# Side-chain changes in a minibinder against a Streptomyces restriction endonuclease

A phenylalanine near the N terminus of the target, a Streptomyces restriction endonuclease or one domain of it, anchors a hydrophobic patch bordered by polar residues. The binder is a helical protein of 82 residues.

Target sequence: MSATGFEQACAELLARDGFRRPKRVGGAGDLGVDITVRDDEERLLIVQCKQYQSPVGSGHVQKFNGTARPHHGADLPIMIALNGFTQPAIDFAQHHQLILMGRPELKRWAHGEHLYDVLGIQSTTR

Starting binder: SKLDKRKKSIKKLLKRVMKLIKKHYKKALEEDDADEEEKKELRSQYRNYQKFLKSLAKDIDKGKFLDNIEDLLEILEAMFKQ

All structures and binding outcomes here come from computational prediction, and none is measured.

That phenylalanine is target F6. In the starting design, binder helix 3 lays L72 against it, with I75 and M79 following along the patch, while helix 2 runs past target G5, Q8 and E12. Each variant is made from the current lead, initially the starting design.

## L66F and M79D

In binder helix 3, L66 packs against target Q53, and M79 against target A9, E12 and L13. Relative to the current lead, L66F with M79D makes the predicted interaction far weaker. No reliable pose emerges. Aspartate would put a negative charge beside hydrophobic residues and an acidic one, a plausible cause, although L66F may also contribute. Neither change is kept.

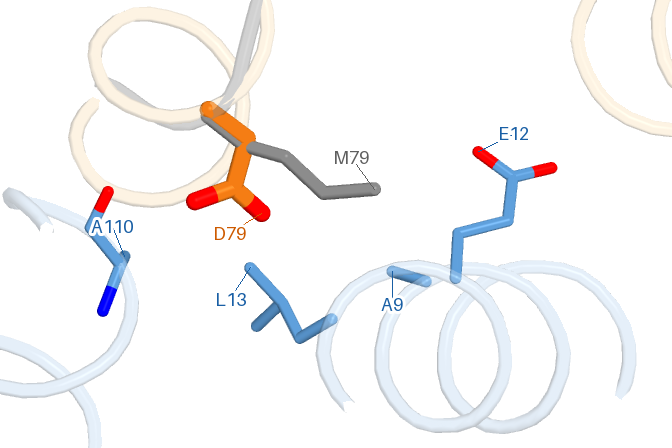
M79D near target A9, E12, L13 and A110, with the variant laid onto the earlier design's pose (old side chain gray, new one orange, target residues blue). The close-ups each come from a single predicted structure, whose polar contacts are dashed; the text goes by what most predictions agree on, which may be fewer bonds.

## Y25L and L66I

Binder Y25, in helix 1, hydrogen-bonds to target E12, and binder L66 rests on target Q53. Of the two designs, the better predicted binder is the current lead, by a wide margin. The variant cannot be placed with confidence. Leucine lacks the hydroxyl that binds E12, and β-branched isoleucine may fit poorly at 66. Both replacements of L66 accompany a lost pose, but neither is tested alone.

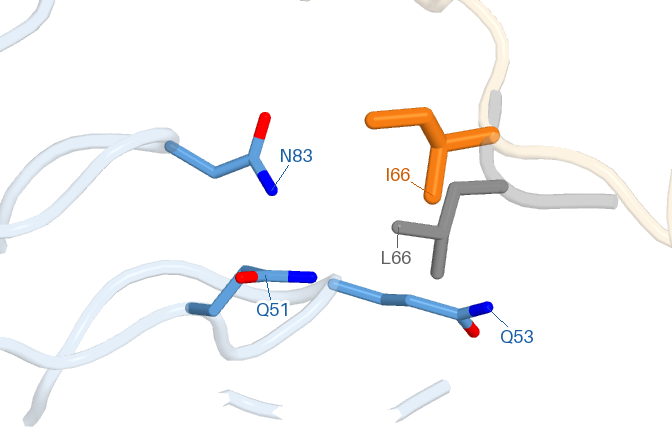
L66I with target Q51, Q53 and N83.

## N68A and I69V

In binder helix 3, N68 packs against target L82 and hydrogen-bonds to target N83, while I69 has no stable target contact. With N68A and I69V, the binder is predicted to grip the target better, and both are carried forward.

A68 only grazes L82 and N83, and V69 stays clear of the target. Binder F52 gains contact with target F6, while binder M79 loses target E12. Smaller side chains, or alanine's preference for helices, may help the binder settle, but the pair cannot be separated.

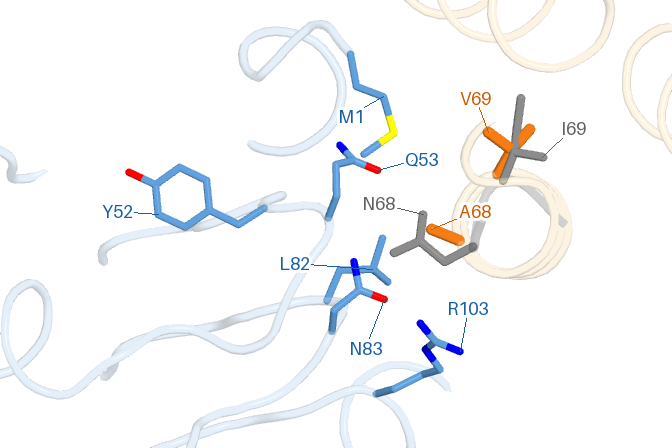
N68A and I69V with target M1, Y52, Q53, L82, N83 and R103.

## F52N and I75M

Binder F52, in helix 2, covers target S2, G5 and F6, and binder I75, in helix 3, meets target L106 and A110. F52N with I75M presumably makes the binder inferior to the current lead in predicted binding, and both are dropped.

N52 touches target T4 and G5, M75 reaches target F6, A9 and L106, and binder Q45 stops packing on target Q8. Glycine leaves a flat surface that suits an aromatic ring, so losing F52 is a likely, though unisolated, cost.

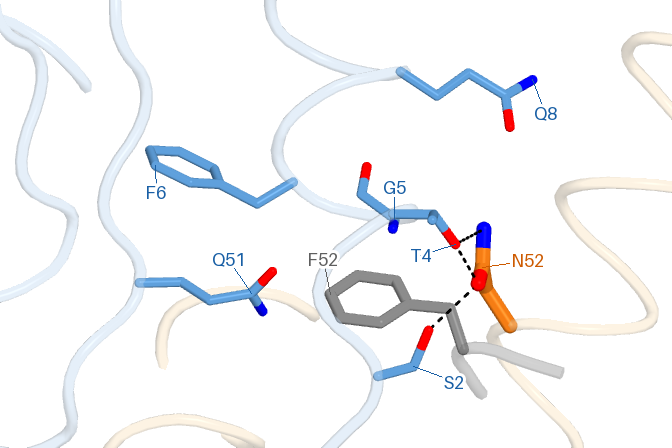
F52N with target S2, T4, G5, F6, Q8 and Q51.

## L56F and I75V

Binder L56, in helix 2, touches target M1, and binder I75 lies on target L106 and A110. Versus the current lead, L56F with I75V is predicted to bind worse and is set aside. Both new side chains keep the same partners, so the contacts do not explain the decline.

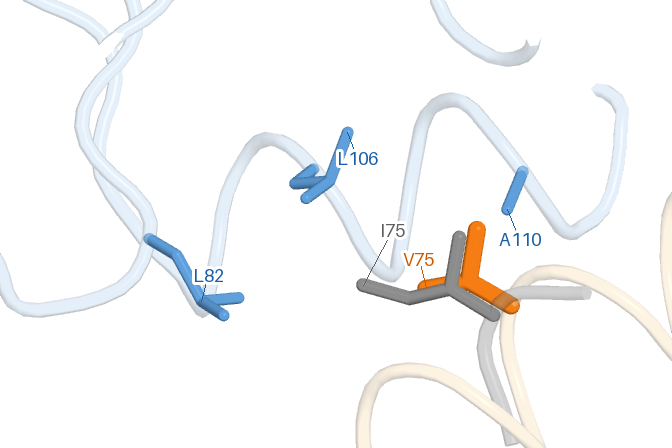
I75V with target L82, L106 and A110.

## F65N

Binder F65 sits in the loop before helix 3, without a persistent target contact. Relative to the current lead, F65N makes the predicted interaction stronger, and it is adopted.

N65 has no persistent contact in this variant either. The gain belongs to this single change but may be indirect: asparagine often suits turns and helix starts, and could help position helix 3.

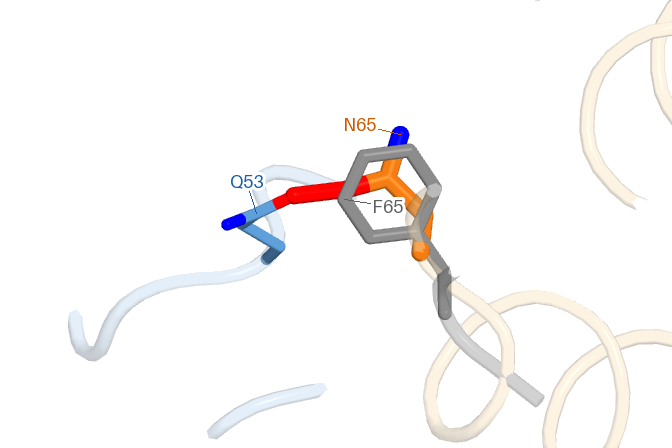
F65N with target Q53.

## Y49W and L76F

Binder Y49, in helix 2, packs on target Q8 and E12 and hydrogen-bonds to E12. Binder L76, in helix 3, just brushes target A9. Between the current lead and this variant, the prediction strongly favors the lead.

W49 packs on Q8 and A9 without the bond to E12, and F76 also presses on A9. Binder Q45 and N48 lose their packing on Q8, and N48 its hydrogen bond too. The larger rings probably crowd this surface and disturb the polar network.

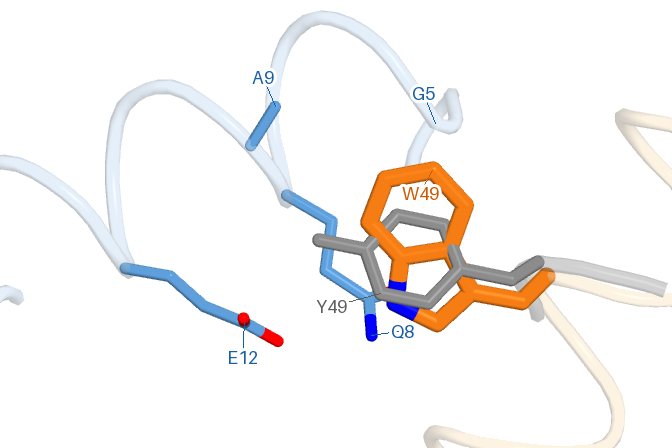
Y49W with target G5, Q8, A9 and E12.

## F80L

Binder F80, near the end of helix 3, lightly touches target E12. With F80L, the modelled grip on the target is worse, so phenylalanine stays.

L80 makes no lasting target contact, although binder M79 regains E12. The ring may support the binder's own packing behind the interface, something these contacts cannot establish.

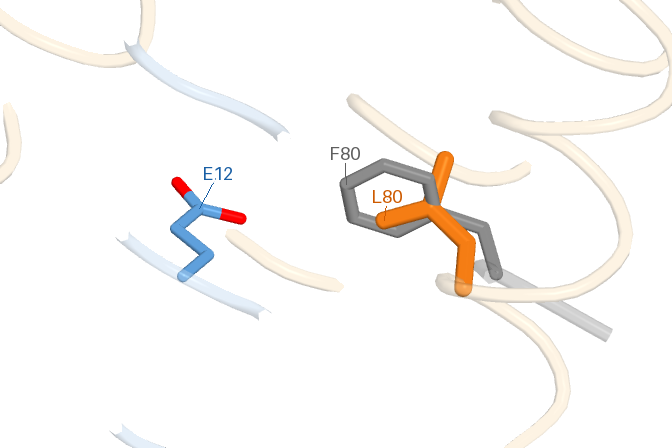
F80L with target E12.

## H24R and D71T

Binder H24, in helix 1, has no regular target contact. Binder D71, in helix 3, packs against target R103 and forms a salt bridge with it. In predicted binding, H24R with D71T makes the binder superior to the current lead, and both are retained.

T71 gives up the salt bridge but packs on target L82 as well as R103, and R24 grazes target E12. Threonine's methyl group may suit the edge of the hydrophobic patch, and arginine may complement the acidic E12. Either could account for the gain.

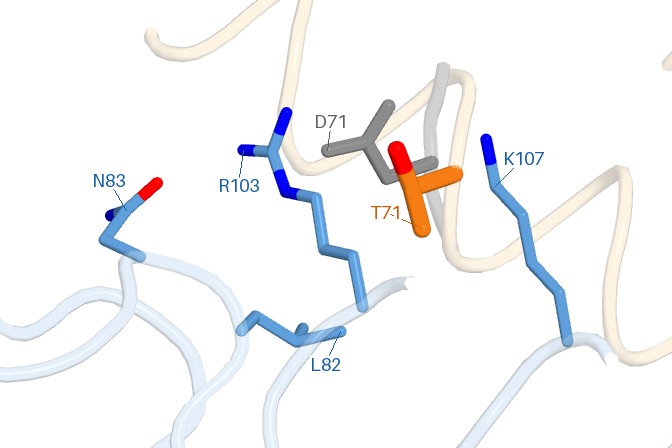
D71T with target L82, N83, R103 and K107.

## Y25N and I75M

Binder Y25 now only skims target Q8 and E12, while binder I75 still packs on target L106 and A110. Versus the current lead, Y25N with I75M is expected to bind about equally well, and the lead stands.

N25 loses touch with the target, whereas M75 extends to target F6, A9, C10 and L13 while keeping L106 and A110. Methionine appears to fit, which casts further suspicion on F52N in the earlier pairing, although opposing effects could cancel here.

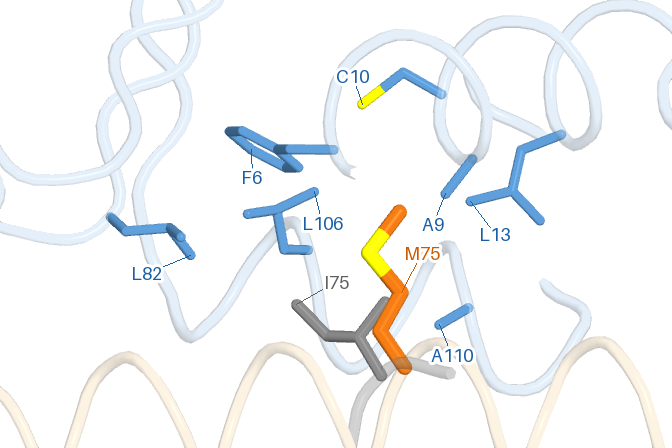
I75M with target F6, A9, C10, L13, L82, L106 and A110.

## R6Q and M79I

Binder R6, in helix 1, has no stable target contact, and binder M79 spans target A9, L13 and A110. Relative to the current lead, R6Q with M79I weakens the predicted interaction and is not kept.

Q6 remains off the interface, and I79 trades A110 for target E12. Hydrogen bonds from binder Y49 to E12 and from binder D59 to target Y52 disappear, and binder N65 moves from Y52 to target Q53. Isoleucine may lack the reach to bridge the patch.

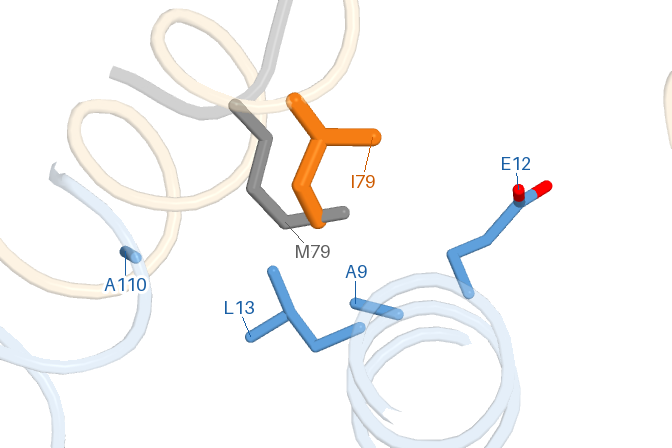
M79I with target A9, E12, L13 and A110.

## L29Q and D33E

Neither binder L29, in helix 1, nor binder D33, in the following loop, engages the target. Of the current lead and this variant, neither is the clearly better predicted binder, so the lead remains.

The new residues also stay off the target. Binder N48 loses its hydrogen bond to the backbone of target A3, and binder A68 its contact with target Y52, at no evident net cost.

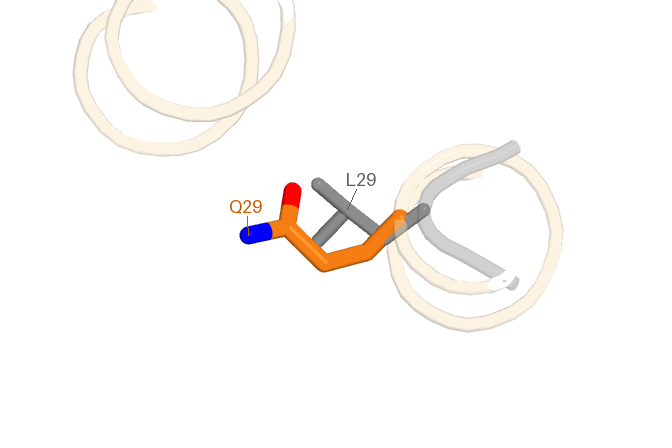
L29Q, with no target residue close enough to be drawn.

## Q45I and M79I

Binder Q45, in helix 2, packs on target Q8 and shares a backbone hydrogen bond with it. Binder M79 lies across target A9, L13 and A110. With Q45I and M79I, the binder is predicted to grip far worse, and both are discarded.

I45 still touches Q8 but without the hydrogen bond, and I79 misses A110. Binder N48 loses target A3 and Q8, while binder F52 gains target S2, and binder L56 and L72 gain target M1. The drop exceeds that of the previous M79I variant, suggesting that Q45I upsets the network around Q8.

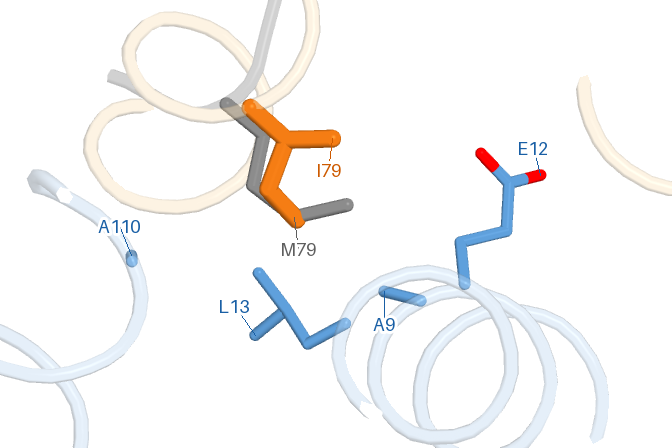
M79I with target A9, E12, L13 and A110.

## I75V and M79I

Binder I75 and M79, a helical turn apart, together cover target A9, L13, L106 and A110. In predicted binding, I75V with M79I leaves the binder on par with the current lead, which is unchanged.

V75 keeps L106 and A110, and I79 touches A9, L13 and target E12. Binder T71 gains target K107, but binder E74 loses its salt bridge to K107, and binder A78 leaves target H111. Neither change is invariably harmful, and any cost of M79I seems to depend on its neighbours.

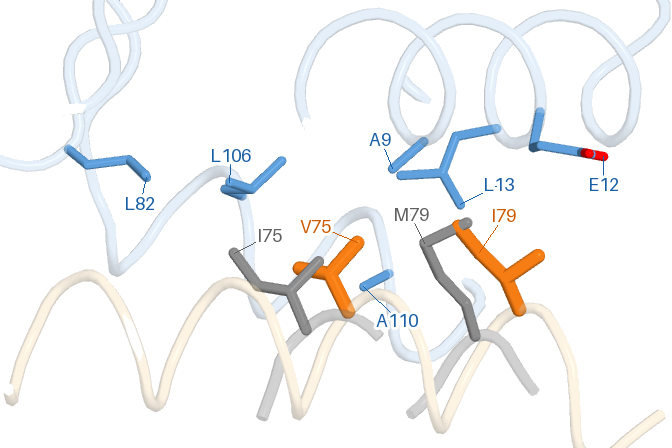
M79I and I75V with target A9, E12, L13, L82, L106 and A110.

## M18R and M79I

Binder M18, in helix 1, makes no consistent target contact, while binder M79 meets target A9, L13 and A110. Versus the current lead, M18R with M79I binds worse in the prediction and is not adopted.

R18 stays away from the target, and I79 again misses A110. Binder N48 loses its bond to target A3 and its packing on target Q8, and binder A68 leaves target Y52. Shorter reach at 79 or a disturbed binder fold at 18 could be responsible.

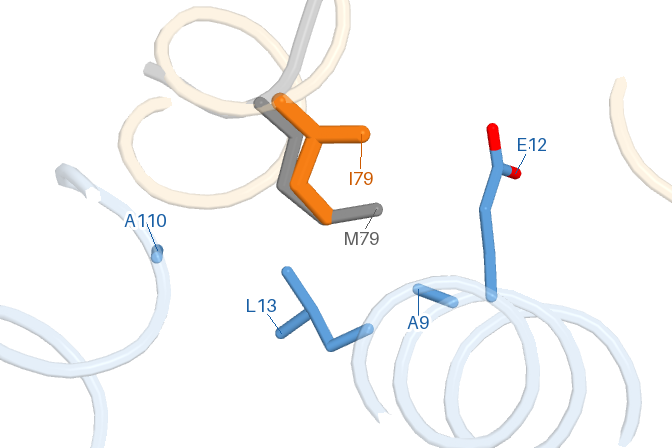
M79I with target A9, E12, L13 and A110.

## D61K

Binder D61, late in helix 2, has no sustained target contact. Relative to the current lead, D61K makes the predicted interaction neither stronger nor weaker, and it is not carried forward. K61 also stays off the target, which probably explains why reversing the charge matters so little.

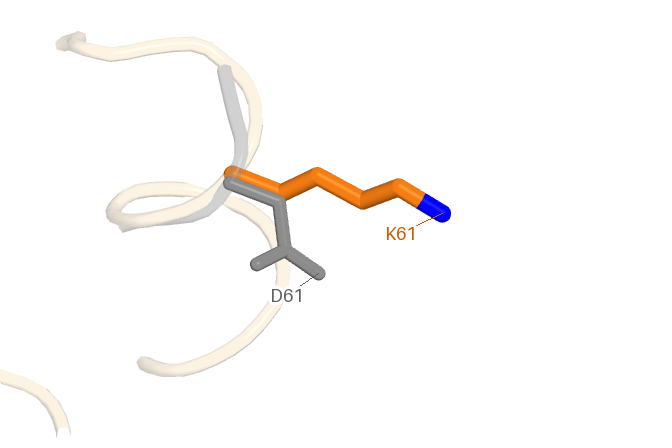
D61K, with no target residue close enough to be drawn.

## The resulting design

The best design carries H24R, F65N, N68A, I69V and D71T. It is predicted to bind far better than the start, with a confidently modelled interface.

Final binder: SKLDKRKKSIKKLLKRVMKLIKKRYKKALEEDDADEEEKKELRSQYRNYQKFLKSLAKDIDKGKNLDAVETLLEILEAMFKQ

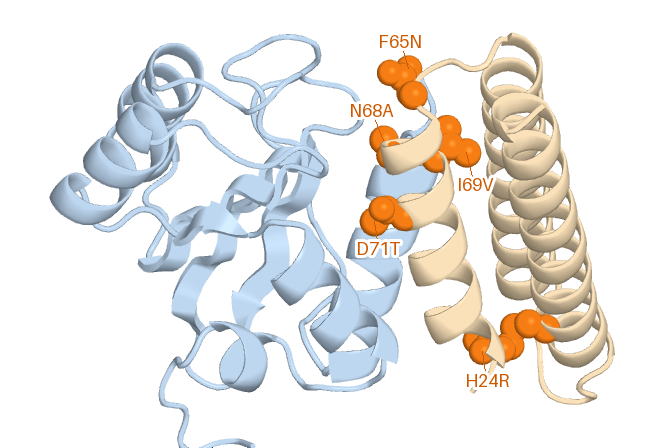
The final complex, with the target pale blue, the binder pale orange and side chains that differ from the start as orange spheres.

## What the target wants

The predictions favor a hydrophobic face on binder helix 3: L72 on target F6 and L82, I75 on target L106 and A110, A78 on target A110 and H111, and M79 across target A9, L13 and A110. Methionine or valine can be tolerated at 75. Long, flexible methionine is the safest choice at 79, where isoleucine never features in an improvement.

On binder helix 2, they favor aromatic F52 over target G5 and F6, with polar Q45 and N48 bonding to target Q8, and Y49 to target E12. At the margin, binder D59 bonds to target Y52, and binder N65, A68 and V69 pack against it. Small, uncharged T71 serves beside target L82 and R103 without a salt bridge.

Changes to avoid, mostly inferred from paired variants, are a negative charge at binder position 79, larger rings at 49 and 76, and replacement of Q45, F52 or L66. The single changes at binder positions 65 and 80 show that residues with little direct contact also shape predicted binding, favoring asparagine in the loop and phenylalanine near the end of helix 3.